Q: Which surface of the target does the binder cover?

A: The target is TusB, a sulfurtransferase complex subunit from Saccharospirillum. The binder, a 93-residue minibinder, covers one face of a helix and the neighbouring C-terminal strand, using its third and fourth helices and the loop between them. All structures and changes in binding here come from computer prediction, not from experiment.

Q: These are the starting sequences.

Target: MAFLTLTQPPTPRQLALFHVWLTSEDRLLLREDARVMIWQPNPTEAQGYIRESDAQALGGERHPDWALINDADWVEMTQQQHPVVTW

Binder: SRARLEARRERLKKRLERAIPRAIAKYGKNPELADALARLIEAMKKAFEILSGRGAQGLNSFEMLLKVLEKYPMESPEDIEDLIRLINQVIAN

Folding the sequences together gives this model.
């Protein structure tokens, strides 16, 4: 079960790749420039996440597809899931 | 068990060996894709050698990469490079 961290919004072709690759068993974390996706529905089948600190820094409004995680959750997810991918 | 893991490794190796000529047949006549396709094939071979040494979890990751190779329609060199990037990330992590 994959853990994907996005640091930039995906291009449409990269999103097509994610559609083939990711399933509902996988997790997607928004970081860096990809945090702009927080206001739109999750475009992938993966379970969507954003860090609590990032959500607060962006004004607190987020689409319900993106669940909050804290640092302990983040560490646990990266230890339990393979592969871990940063895009 | 060790025996089941080795049997699975051999099945995935054979699946890769069949997938390579299929990818060449599908994409190899397009000269724009040729260099990237060659690098993709080498990346998949490297992924097999590395991931198959990591037990069941490694074989799960490799099987996922094979599925992506078989299902993702690559229309440009950039599409192939994105798959190579995924392969390299999976190997590294």
């Amino acid at each position: 079960m994959a853990f994907l961290t996005l640091t930039q919004p995906p291009t449409p072709r990269q999103l097509a790749l994610f559609h083939v690759w990711l399933t509902s068993e996988d997790r997607l974390l928004l970081r860096e420039d990809a945090r702009v996706m927080i206001w739109q529905p999750n475009p992938t089948e993966a379970q969507g996440y954003i860090r609590e600190s990032d959500a607060q820094a962006l004004g607190g409004e987020r689409h319900p597809d993106w669940a909050l995680i804290n640092d302990a959750d983040w560490v646990e997810m990266t230890q339990q899931q393979h592969p871990v991918v940063t895009w | 068990s060790r025996a089941r893991l080795e049997a699975r490794r051999e099945r995935l190796k054979k699946r890769l060996e069949r997938a390579i000529p299929r990818a060449i047949a599908k994409y190899g006549k397009n000269p724009e894709l040729a260099d990237a396709l060659a690098r993709l094939i080498e990346a998949m071979k490297k992924a097999f050698e590395i991931l198959s040494g990591r037990g069941a979890q490694g074989l799960n990751s490799f099987e996922m990469l094979l599925k992506v190779l078989e299902k993702y329609p690559m229309e440009s060199p950039e599409d192939i490079e994105d798959l190579i990037r995924l392969i390299n990330q999976v190997i590294a992590n």

Each round mutates the template, the best design so far, and is compared with it. What does Y72→R do in the connecting loop?

A: It is predicted to bind much more weakly. Tyrosine lies against the target's A16, L17 and V20 and hydrogen-bonds to the R13 backbone. Arginine keeps that bond, but of the three nonpolar neighbours it touches only L17. A flexible, charged chain probably covers this patch less well.

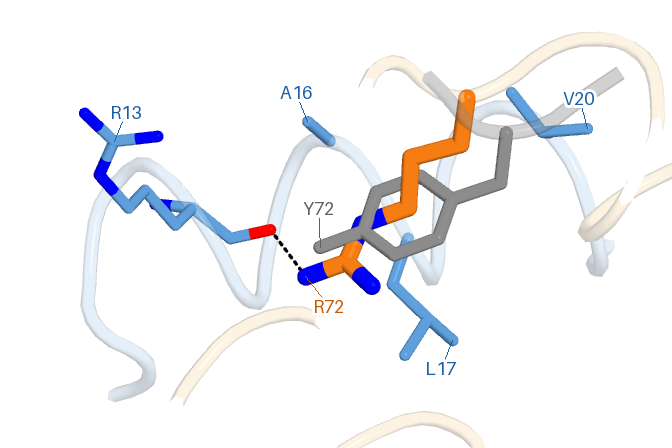
Y72→R beside target R13, A16, L17 and V20, with the old side chain gray, the new one orange and target residues blue. In every panel, a dashed line is a polar contact in that particular model; the discussion ignores those that don't recur across predictions.

Q: What about L86→T, in helix 4?

A: Predicted binding is greatly reduced. Leucine nestles against the target's W21 and V85, whereas the variant has no reliable bound structure. Shorter, more polar threonine may leave this hydrophobic spot underfilled.

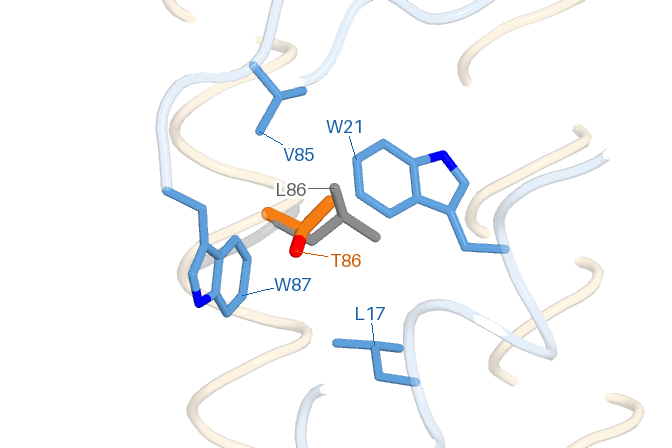
L86→T laid onto the template's pose, near target L17, W21, V85 and W87.

Q: And D79→F + D82→H, in the same helix?

A: The pair is predicted to bind far more weakly. D79 forms a salt bridge with target R13, and D82 touches target W87. The variant cannot be placed with confidence. Removing negative charge near an arginine could be costly, but neither mutation can be singled out.

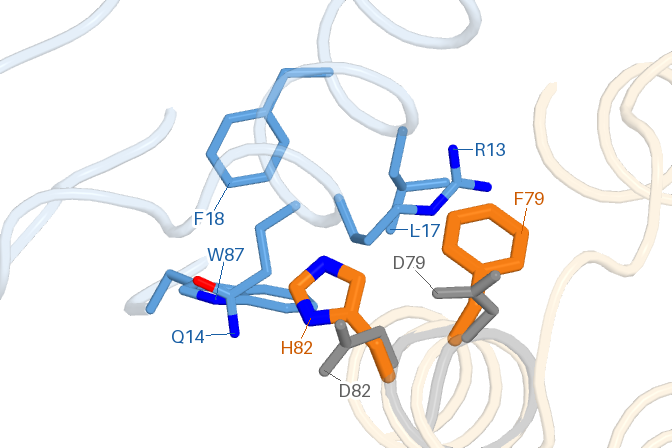
D79→F + D82→H laid onto the template's pose, near target R13, Q14 and W87.

Q: How does L86→W fare?

A: Predicted binding is sharply reduced, again with no dependable pose. Since both a smaller and a larger residue lose ground, the space by target W21 and V85 seems to suit leucine's size and shape.

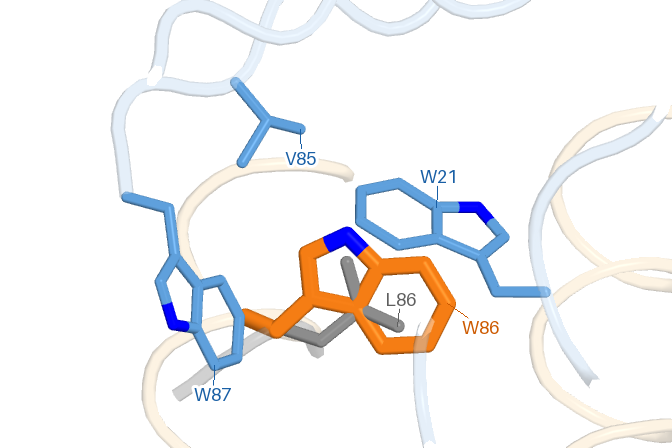
L86→W with target W21, V85 and W87.

Q: What happens with L83→P, in helix 4?

A: It is predicted to bind more tightly and becomes the template. Leucine only grazes target L17, while proline sits against it. The binder's V68 shifts from target V20 to L17, and its S61 and M64 reach target P83 and A2, respectively, although its E75 loses a salt bridge to R13. Proline often disrupts helices, but here it may help the binder settle differently.

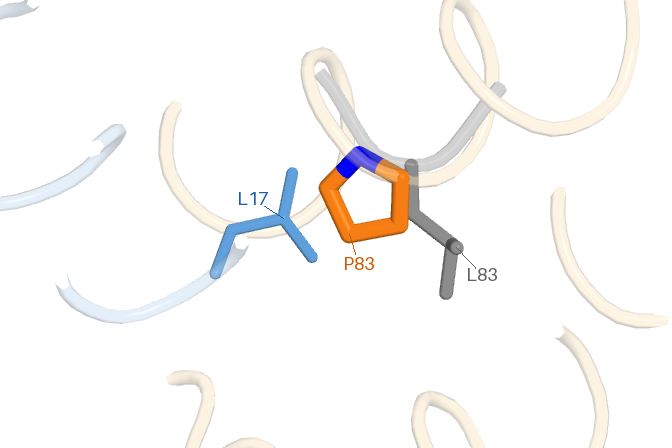
L83→P beside target L17.

Q: Next is M64→F + Y72→F, in helix 3 and the loop.

A: Predicted binding is heavily reduced. F64 keeps methionine's contacts with target A2 and W21 and adds target M1 and P83, so more contact alone is no guarantee. F72 still covers A16 and L17 but lacks tyrosine's hydroxyl and its hydrogen bonds to R13. Either mutation could be responsible.

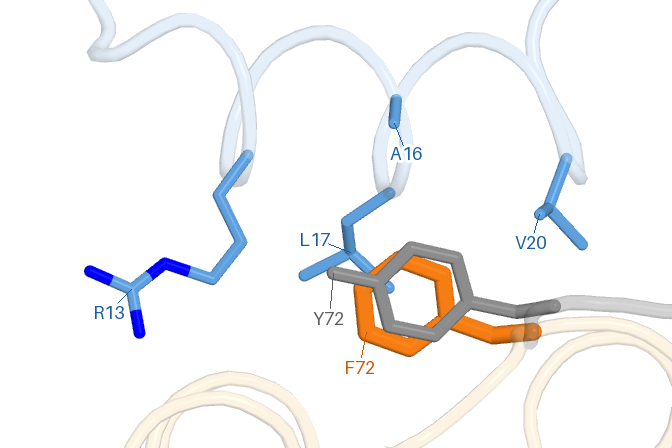
Y72→F with target R13, A16, L17 and V20.

Q: And M64→I + P73→Q, in the same two segments?

A: This variant is predicted to bind much more weakly. Isoleucine touches target W21 but no longer A2, and glutamine keeps proline's backbone hydrogen bond to R13. The binder's L86 also leaves target L17. Shorter reach at 64 or a looser loop might explain it.

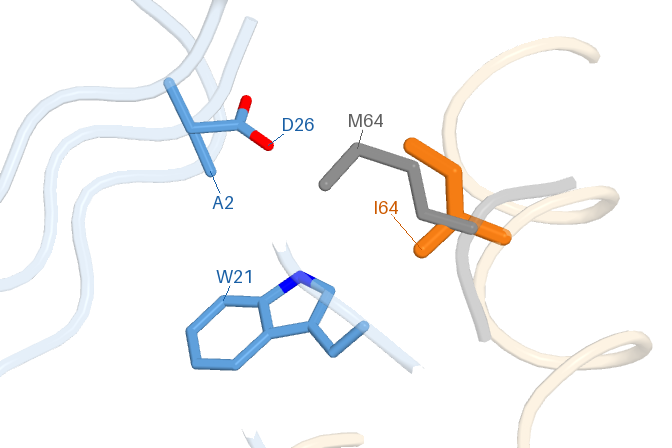
M64→I with target A2, W21 and D26.

Q: What comes of Y72→E + L86→F?

A: Predicted binding is greatly reduced, and no trustworthy pose emerges. In this template Y72 engages target R13, A16 and L17, while L86 sits among L17, W21, V85 and W87. Both positions have already proved sensitive, so both may contribute.

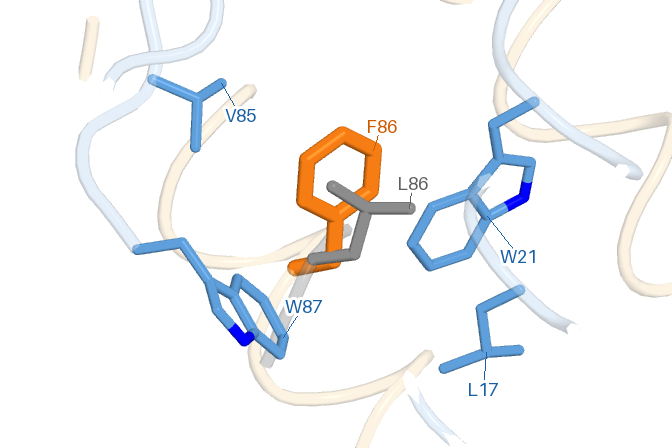
L86→F among target L17, W21, V85 and W87.

Q: How about D82→E, in helix 4?

A: It is predicted to bind far more weakly, despite keeping the charge. Aspartate fits against target Q14 and W87, whereas the longer glutamate touches R13 instead. The binder's Y72 loses its bond to the R13 backbone, and its P83 leaves L17. Length appears to matter here.

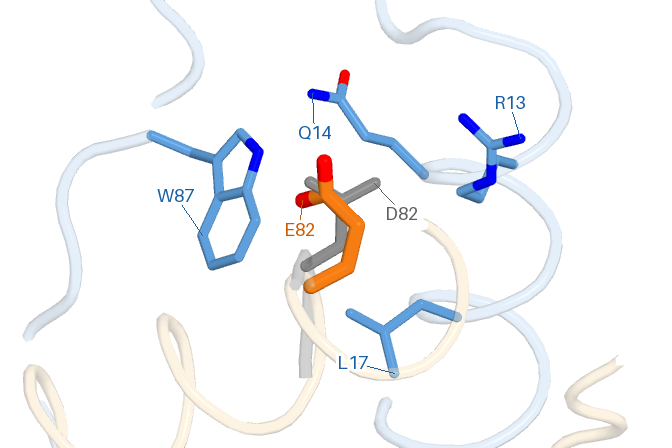
D82→E near target R13, Q14, L17 and W87.

Q: What does Y72→L + P83→T do to the binder?

A: Predicted binding is strongly reduced. Leucine covers target A16, L17 and V20 but makes no hydrogen bond to R13. Threonine only brushes L17, where proline sits snugly. The cost cannot be divided between them.

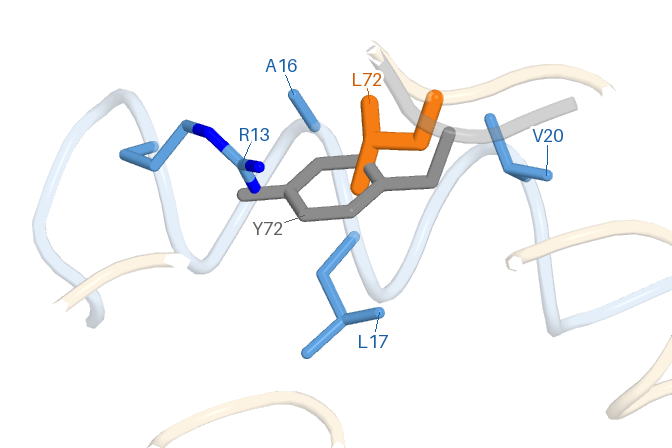
Y72→L with target R13, A16, L17 and V20.

Q: And V90→I, late in helix 4?

A: Predicted binding is essentially unchanged, so the template stays. Valine touches target P83, and the larger isoleucine also reaches W21 and V85. The binder's M64 and Q89 lose contact with A2 and V85, respectively, perhaps offsetting that gain.

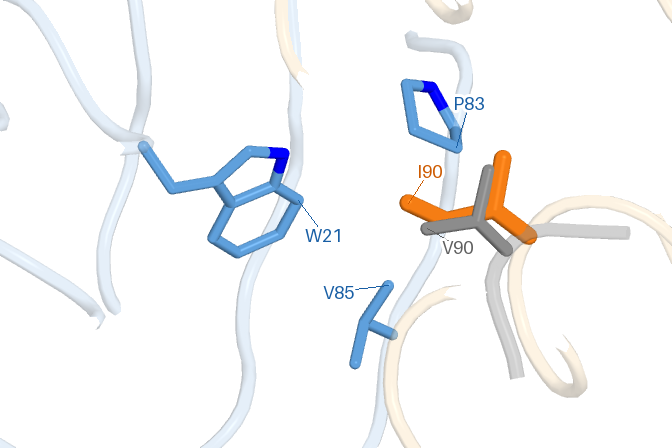
V90→I with target W21, P83 and V85.

Q: What about N93→Q, at the binder's C-terminus?

A: Predicted binding stays about the same, and the mutation is not kept. Glutamine gives up asparagine's hydrogen bond to the target's V84 backbone but lies against target P83 and V84. That bond seems dispensable.

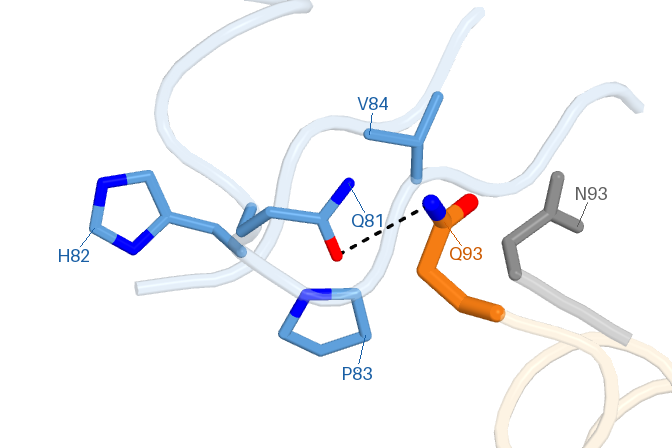
N93→Q near target H82, P83 and V84.

Q: What does Y72→E do by itself?

A: It is predicted to bind much more weakly. Glutamate forms a salt bridge with target R13 but abandons A16, L17 and the backbone bond. Taken together, the variants at 72 suggest a need for both a nonpolar ring and a hydrogen-bonding group.

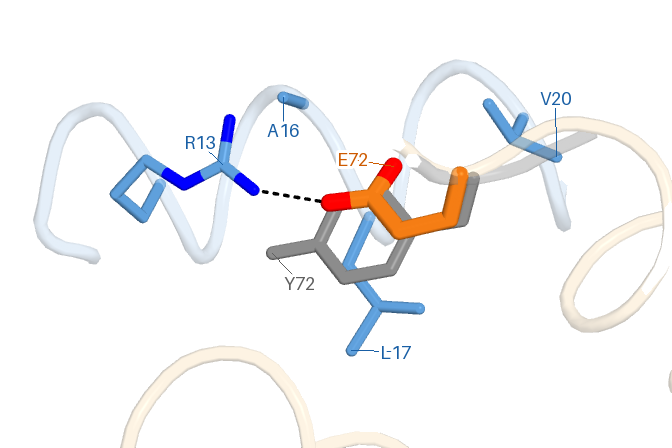
Y72→E with target R13, A16, L17 and V20.

Q: How does M64→R fare in helix 3?

A: Predicted binding is improved, and this is the new template. Methionine rests against target A2 and W21. Arginine instead hydrogen-bonds to the W21 backbone and forms a salt bridge with D26. Its long, positive side chain apparently reaches polar partners that methionine cannot use.

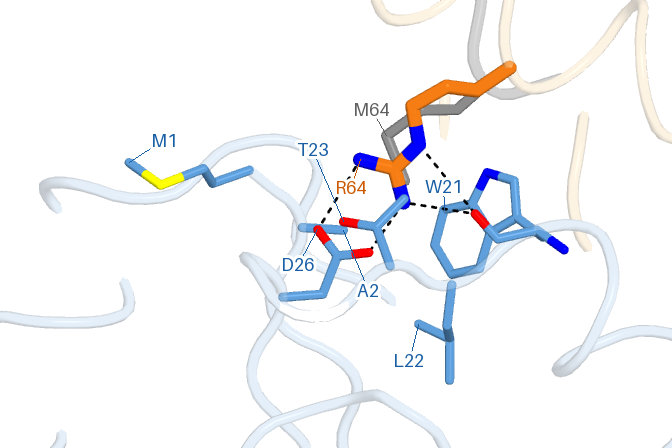
M64→R near target A2, W21 and D26.

Q: And L65→R + E75→H, in helix 3 and the loop?

A: The pair is predicted to bind far more weakly, with no credible pose. L65 and E75 only skim target W21 and R13, respectively, so their contacts do not explain the loss. An effect on the binder's own fold or charge is possible.

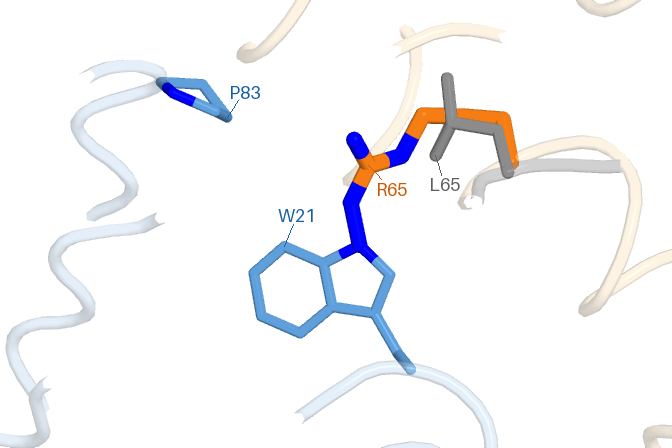
L65→R near target W21 and P83.

Q: What happens with M74→Y, in the loop?

A: Predicted binding is about level, and the template stands. Both side chains make only glancing contact with target R13. The binder's Y72 gains contact and a hydrogen bond with R13, to no evident benefit.

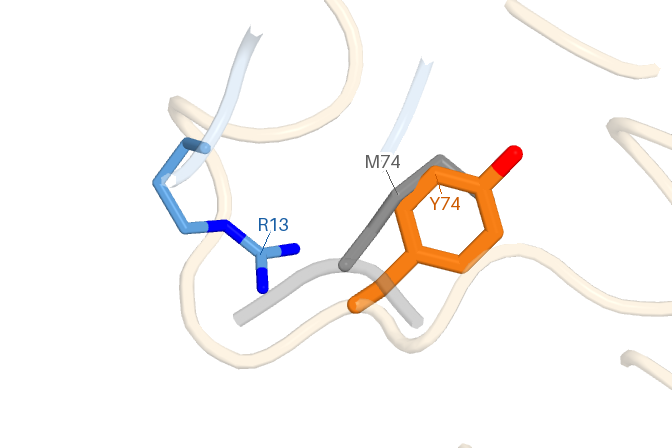
M74→Y beside target R13.

Q: What about R64→Y?

A: Predicted binding is greatly reduced. Tyrosine touches target T23 but loses both the D26 salt bridge and the bond to the W21 backbone. This supports the idea that those polar links underlie arginine's advantage.

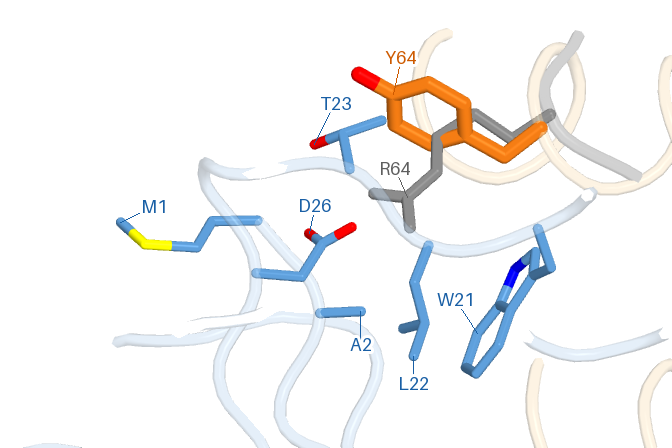
R64→Y near target W21, T23 and D26.

Q: And Q89→L + V90→I, in helix 4?

A: The pair is predicted to bind more tightly and is carried forward. Leucine trades glutamine's hydrogen bond to the target's T86 backbone for contact with W87, while still touching V85. Isoleucine keeps valine's contact with target P83 and adds W21. The binder's D82 also gains a hydrogen bond to Q14. Fuller hydrophobic cover is a plausible reason. V90→I alone was neutral on an earlier template, but Q89→L is never tested alone, so the credit stays with the pair.

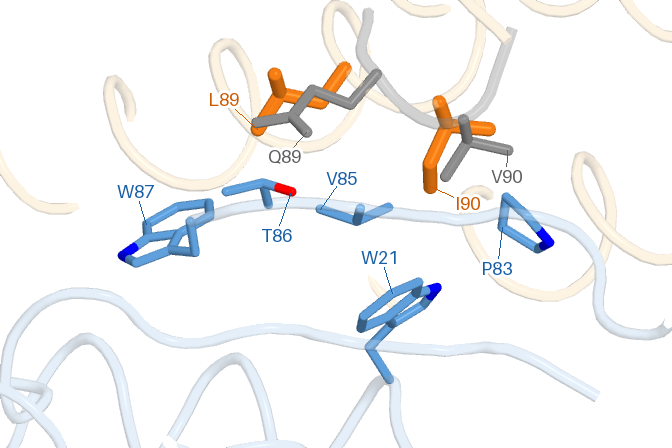
Q89→L + V90→I with target W21, P83, V85, T86 and W87.

Q: Which design is best overall?

A: The one carrying M64→R + L83→P + Q89→L + V90→I. It is predicted to bind much more tightly than the start, with a confidently modelled interface.

Final binder: SRARLEARRERLKKRLERAIPRAIAKYGKNPELADALARLIEAMKKAFEILSGRGAQGLNSFERLLKVLEKYPMESPEDIEDPIRLINLIIAN

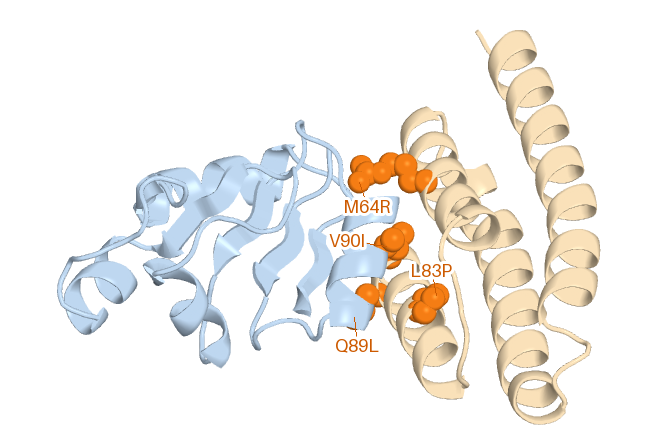
The final complex, with the target pale blue, the binder pale orange and side chains that differ from the start as orange spheres.

Q: What does this target want from a binder?

A: The predictions favor a hydrophobic centre with well-placed polar groups around it. The binder's V68, P83, L86, L89 and I90 together cover the target's L17, W21, P83, V85 and W87, with leucine preferred at 86 and compact proline at 83. At the edges, they favor arginine at 64 for target D26 and the W21 backbone, tyrosine at 72 for R13, A16 and L17, and short aspartate at 82 for Q14 and W87. The binder's D79 pairs with R13, though it is never changed alone.

They disfavor threonine or bulky rings at 86, charged residues at 72, a longer acid at 82, and tyrosine in place of arginine at 64. Positions 74 and 93 tolerate the mutations tried, but a residue with little target contact is not automatically safe to change.